# Editing a nanobody against an Enterobacteriaceae exclusion protein

The surface this nanobody covers is mostly helical, with hydrophobic side chains flanked by charged ones. It belongs to an exclusion protein from Enterobacteriaceae, possibly just one domain of it. All structures and outcomes here are computed predictions, and no binding has been measured.

Target sequence: MASVFTPEQREELKARIIGLVHRNKRMTMSQLERATGAGWHTVRRCLVDVVACGDLYISGKYGVFVSEQAYQAWCKTLKKADPALGPEVT

Starting nanobody: QVQLVESGGGLVQAGDSLRLSCAASGRTDSIAAMGWFRQAPGKERERVASIILADDRIDYADSVKGRFTISRDNAKRTLYLQMNTLKPEDTAVYYCAAITLDLNMYWGQGTQVTVSS

Folding the sequences together gives this model.
Amino acid sequence: MASVFTPEQREELKARIIGLVHRNKRMTMSQLERATGAGWHTVRRCLVDVVACGDLYISGKYGVFVSEQAYQAWCKTLKKADPALGPEVT
Amino acid sequence: QVQLVESGGGLVQAGDSLRLSCAASGRTDSIAAMGWFRQAPGKERERVASIILADDRIDYADSVKGRFTISRDNAKRTLYLQMNTLKPEDTAVYYCAAITLDLNMYWGQGTQVTVSS
């Protein structure tokens, strides 16, 4: 199966995803698909790269964050509003 | 569903080498990428090196390029970090991390590396 994904196209999309999460603080997979116009598999591959490089942090359930620290802060806010929601805050 | 256990840390002198290991267990067939991160006291955790398992694409932080080498042994489900020409600035707790295909992130407990001048 031939790949049509170029390194330059991948890098451009990754930069867009990083910028979107920084602007919005938290984004879900659906929000990233809508904002970029890219499909689920393409966004997923970009996220693997971006998170592996340490540029973003991901929770499989709660979405994509700028950092682990941002995720933890968000979790505290979520539990404050509805204690039944969200993961255990550490 | 993925467990990661680091080993190989220790106290060494500047200029020395160390090799870190990370043993992966559980649903290791679901891992899409692995990497090494480090955290010095009072600092944010930073990426050191990463590898995308599907195509062996490797990336290094600028501060370690030319000195550190990431590698893996598929048969043993083990990730390695060869650290050469160590500097005091490399002192940190080093963590192994894995990202699975369903975009979950798993961390090991960390192993301490201390480089004295």

Numbering runs sequentially along each chain, without an antibody scheme. Target residues are always labelled as such, and all others belong to the binder.

## Step 1: L101E

What does L101E do, given that this CDR3 leucine only grazes target R44? The variant is superior by the score and becomes the running best. E101 forms a salt bridge and a backbone hydrogen bond with target R44, so complementary charge probably helps. Framework E44 also gains a hydrogen bond and packing with target Q69.

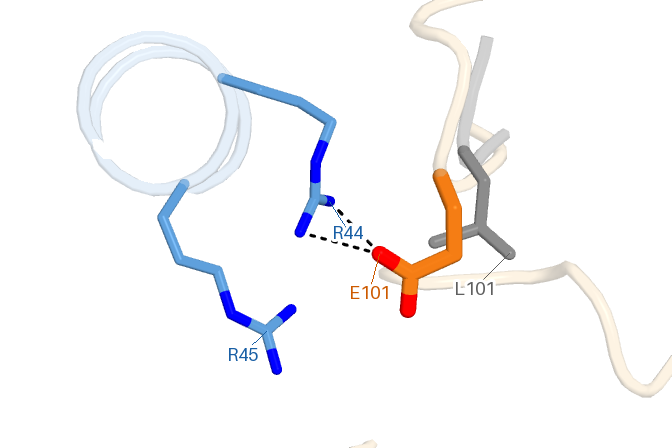
L101E beside target R44 and R45, with the old side chain gray, the new one orange and target residues blue. These views use one predicted model apiece and draw its polar contacts as dashes; the discussion ignores those that don't recur across predictions.

## Step 2: L53F/I99V

L53 in CDR2 has no steady contact, while I99 in CDR3 rests against target V48 and V51, so how does L53F/I99V fare? It is inferior by the score and is dropped. F53 finds no lasting partner, and the shorter V99 loses target V51. Reduced hydrophobic packing may contribute, though neither edit is isolated.

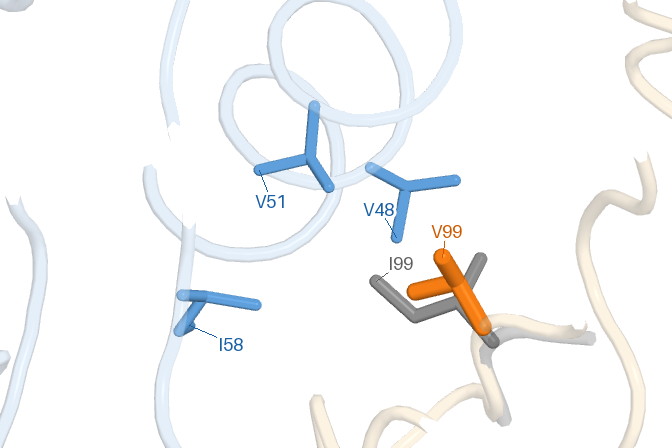
I99V with target V48, V51 and I58.

## Step 3: L103I/N104P

In CDR3, L103 nestles among target M29, R44, L47 and I58, and N104 brushes target G60. What follows from L103I/N104P? The pair is far inferior by the score, and the binder cannot be placed reliably. Isoleucine branches nearer the backbone and proline restricts the loop, so either might spoil the fit.

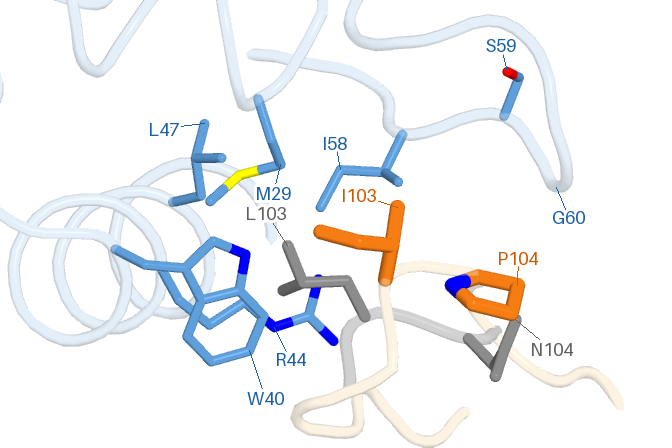
L103I/N104P with target M29, W40, R44, L47, I58, S59 and G60.

## Step 4: S50W

S50 in CDR2 lies against target A52 and hydrogen-bonds to its backbone. What happens with S50W? By the score it is far inferior, with no dependable binding pose. Tryptophan is probably too large for such close quarters.

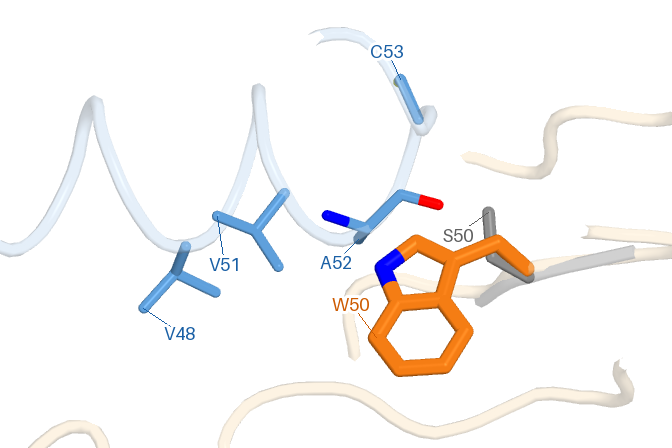
S50W laid onto the earlier design's pose, with target V48, V51, A52 and C53.

## Step 5: L103F

How does L103F alone suit the leucine's site among target M29, R44, L47 and I58? It proves far inferior by the score, leaving the pose uncertain. Phenylalanine is hydrophobic too, which suggests that size and shape matter here.

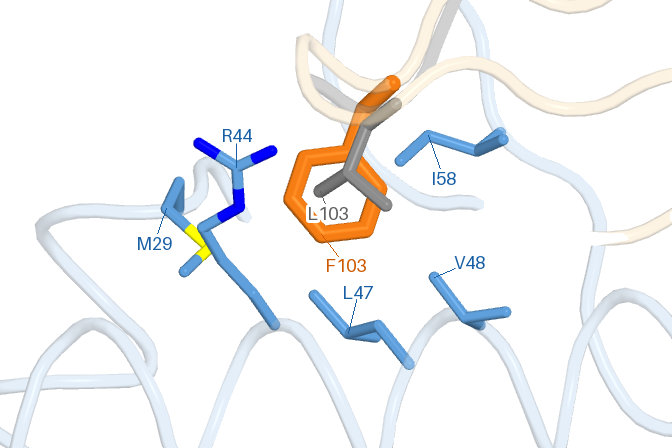
L103F with target M29, R44, L47, V48 and I58.

## Step 6: D59N

What comes of D59N, which neutralizes a CDR2 residue lightly touching target C53? The score is essentially unchanged, and the edit is not kept. N59 sits more firmly against target C53, while the hydrogen bonds from E44 to target Q69 and from E101 to target R44 disappear. The charge here seems to matter little.

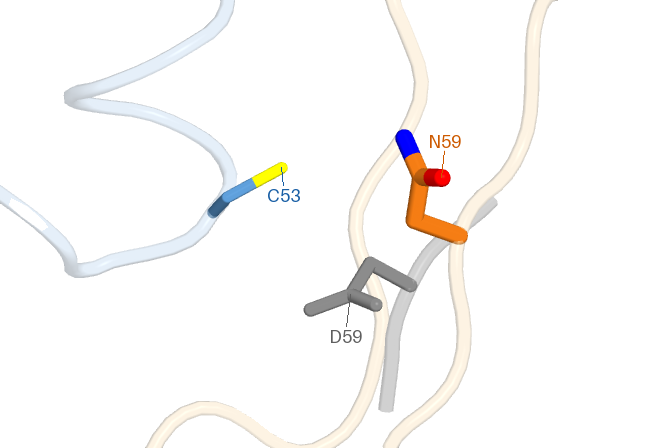
D59N with target C53.

## Step 7: L103W

What if L103W puts tryptophan where leucine meets target M29, R44, L47 and I58? The result is far inferior by the score, with no trustworthy pose. Like phenylalanine, the rigid ring system probably fits poorly where leucine sits comfortably.

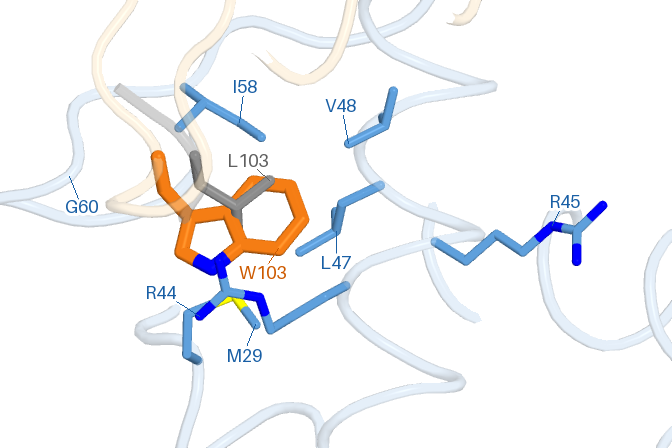
L103W with target M29, R44, R45, L47, V48, I58 and G60.

## Step 8: S50G/I52T/L103F

S50 hydrogen-bonds to target A52, its CDR2 neighbour I52 skims target V48, D49 and A52, and L103 occupies its hydrophobic site. How does S50G/I52T/L103F compare? It is far inferior by the score and cannot be confidently positioned. L103F does this alone, so little can be learned about the other edits.

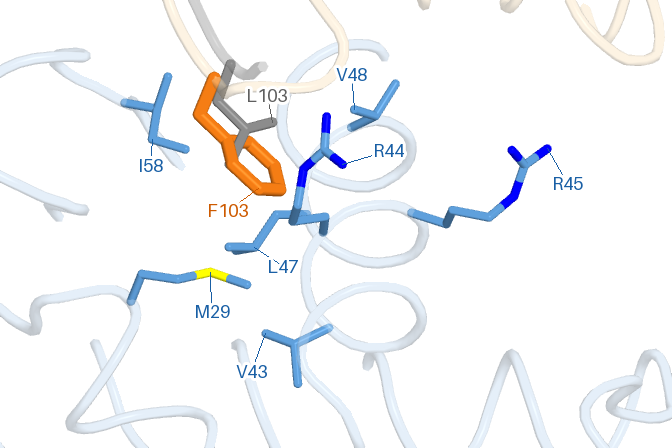
L103F with target M29, V43, R44, R45, L47, V48 and I58.

## Step 9: S50N

S50 both contacts target A52 and bonds to its backbone, so what does S50N bring? This design is superior by the score and takes over as the running best. N50 stays against target A52 without the hydrogen bond, and the bonds from E44 to target Q69 and from E101 to target R44 also lapse. The contacts do not explain the gain.

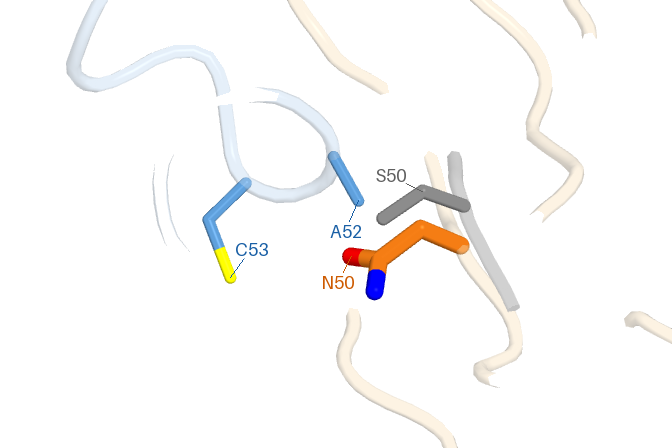
S50N with target A52 and C53.

## Step 10: N50S/I52L/M105Q

N50 now leans on target A52, I52 on target D49, and M105 in CDR3 on target V51. Where does N50S/I52L/M105Q land? By the score, it is far inferior. S50 and L52 retain those partners, but Q105 only brushes target V51, Y57 and I58. A polar amide may suit this hydrophobic spot poorly, although the edits also undo step 9.

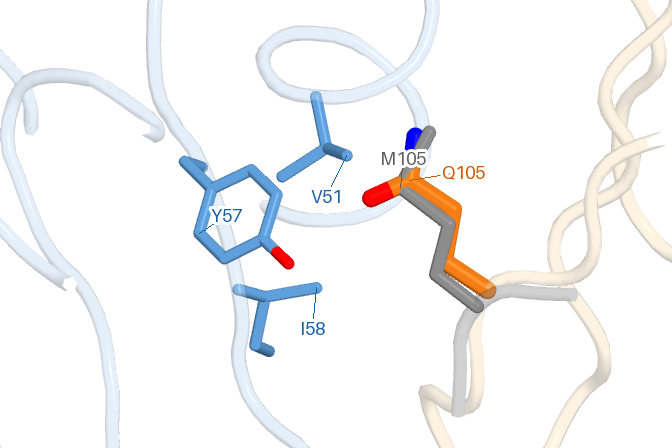
M105Q with target V51, Y57 and I58.

## Step 11: N50Y/R57Y/I99A

N50 contacts target A52, I99 covers target V51 and A52, and R57 in CDR2 pairs with target D49 near the like-charged target K14. What does N50Y/R57Y/I99A yield? The trio is far inferior by the score, and no convincing pose emerges. Crowding at 50, a removed salt bridge and reduced packing at 99 could each contribute.

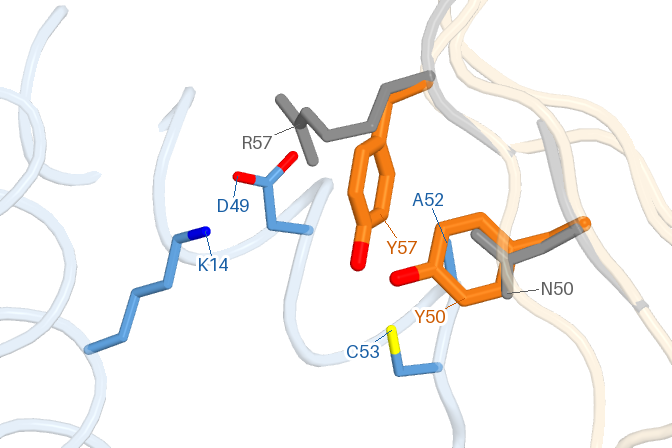
N50Y/R57Y laid onto the earlier design's pose, with target K14, D49, A52 and C53.

## Step 12: I52L

With I52 resting on target D49, what does I52L do alone? The swap is inferior by the score. L52 has the same partner, so the contacts offer no explanation. The edit may account for part of the decline in step 10.

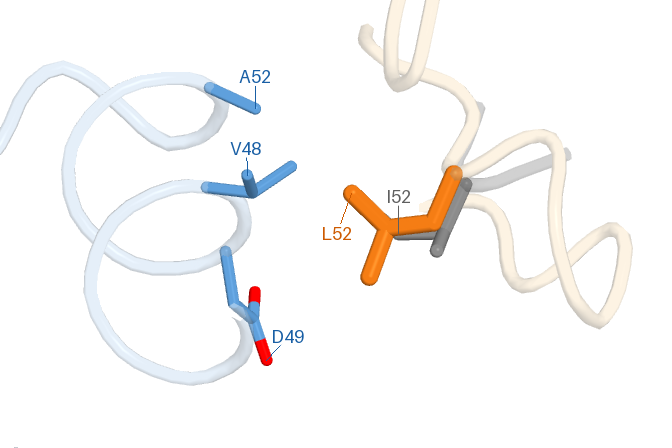
I52L with target V48, D49 and A52.

## Step 13: I99L/E101P

I99 lies over target V51 and A52, and E101 forms a salt bridge with target R44. How does I99L/E101P perform? It comes out inferior by the score and is set aside. L99 shifts to target V48 and V51, while P101 hardly reaches target R44. Losing the charge pair without a replacement may be the cost.

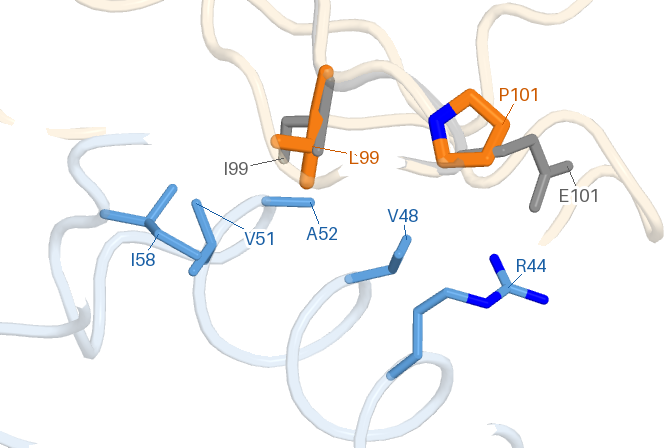
I99L/E101P with target R44, V48, V51, A52 and I58.

## Step 14: A54E/I99L/N104I

A54 in CDR2 has no steady partner, I99 contacts target V51 and A52, and N104 grazes target G60. What does A54E/I99L/N104I change? The combination is superior by the score, and all its edits carry forward. E54 forms a salt bridge with target R45, L99 covers target V48 and V51, and I104 makes no lasting contact. E101 loses its bridge to target R44. The new charge pair plausibly helps, but no edit is isolated.

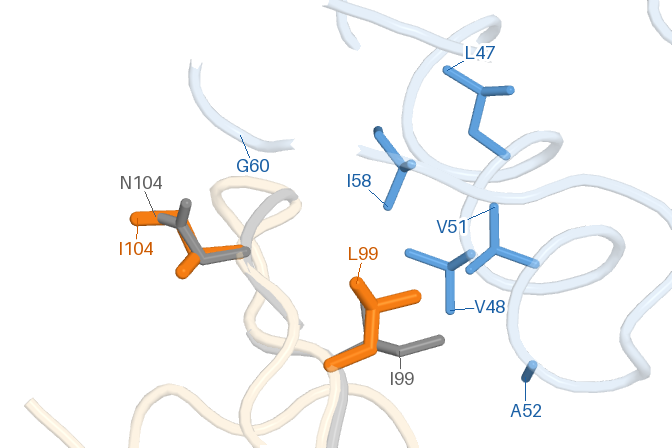
I99L/N104I with target L47, V48, V51, A52, I58 and G60.

## Step 15: A33S/I52Q

A33 in CDR1 and I52 both lightly touch target V48 and A52, and I52 also skims target D49. What is the effect of A33S/I52Q? The score marks it as far inferior. S33 remains marginal, Q52 packs against and hydrogen-bonds to target D49, and L103 adds contact with target V48. These gains do not explain the drop, though burying polar groups may be costly.

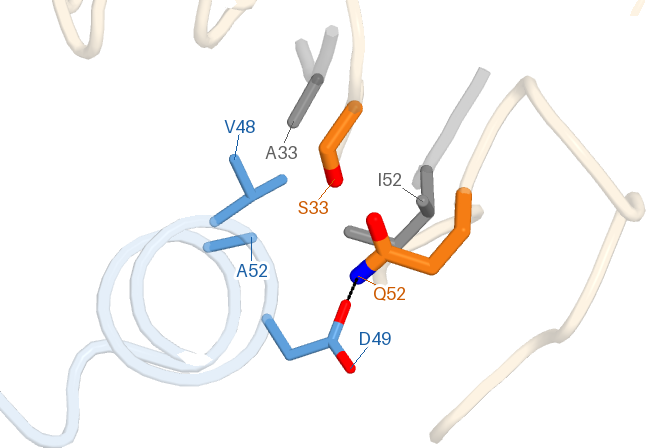
A33S/I52Q with target V48, D49 and A52.

## Step 16: L53V/E101P

L53 has no steady contact, and E101 now only grazes target W40 and R44. How does L53V/E101P turn out? It is superior by the score, and both edits are kept. V53 stays clear of the target, P101 makes a backbone hydrogen bond to target R44, I52 settles against target V48, and E54 adds a bridge to target R44. Unlike in step 13, proline has no salt bridge to remove, which may explain the difference.

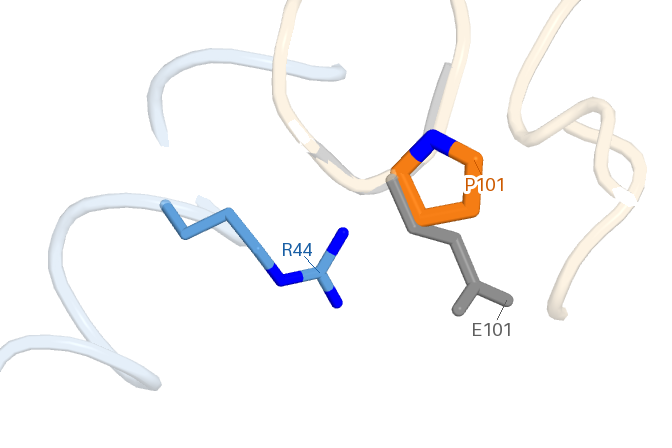
E101P with target R44.

## What this target wants from a binder

The overall best comes from step 16 and differs from the start by S50N/L53V/A54E/I99L/L101P/N104I. It is far superior by the score, with a moderately confident predicted interface.

Final nanobody: QVQLVESGGGLVQAGDSLRLSCAASGRTDSIAAMGWFRQAPGKERERVANIIVEDDRIDYADSVKGRFTISRDNAKRTLYLQMNTLKPEDTAVYYCAALTPDLIMYWGQGTQVTVSS

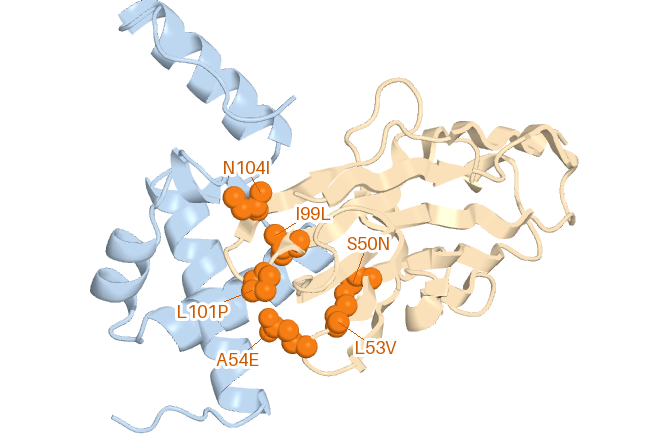
The final complex, with the target pale blue, the binder pale orange and side chains that differ from the start as orange spheres.

The predictions favor aliphatic side chains over target L47, V48, V51 and I58, supplied by A32, I52, L99, L103 and M105. Leucine is preferred at 103, and isoleucine at 52. Position 50, against target A52, favors a compact polar residue, with asparagine the best tried.

Around this core, the predictions favor complementary charges. E54 meets target R44 and R45, D55 meets target R45, R57 meets target D49, and framework R45 meets target E68. Proline at 101 appears suitable once E54 is present.

The predictions argue against aromatic rings at 50 or 103 and, less certainly, against shrinking 99 or placing polar residues at 52 or 105.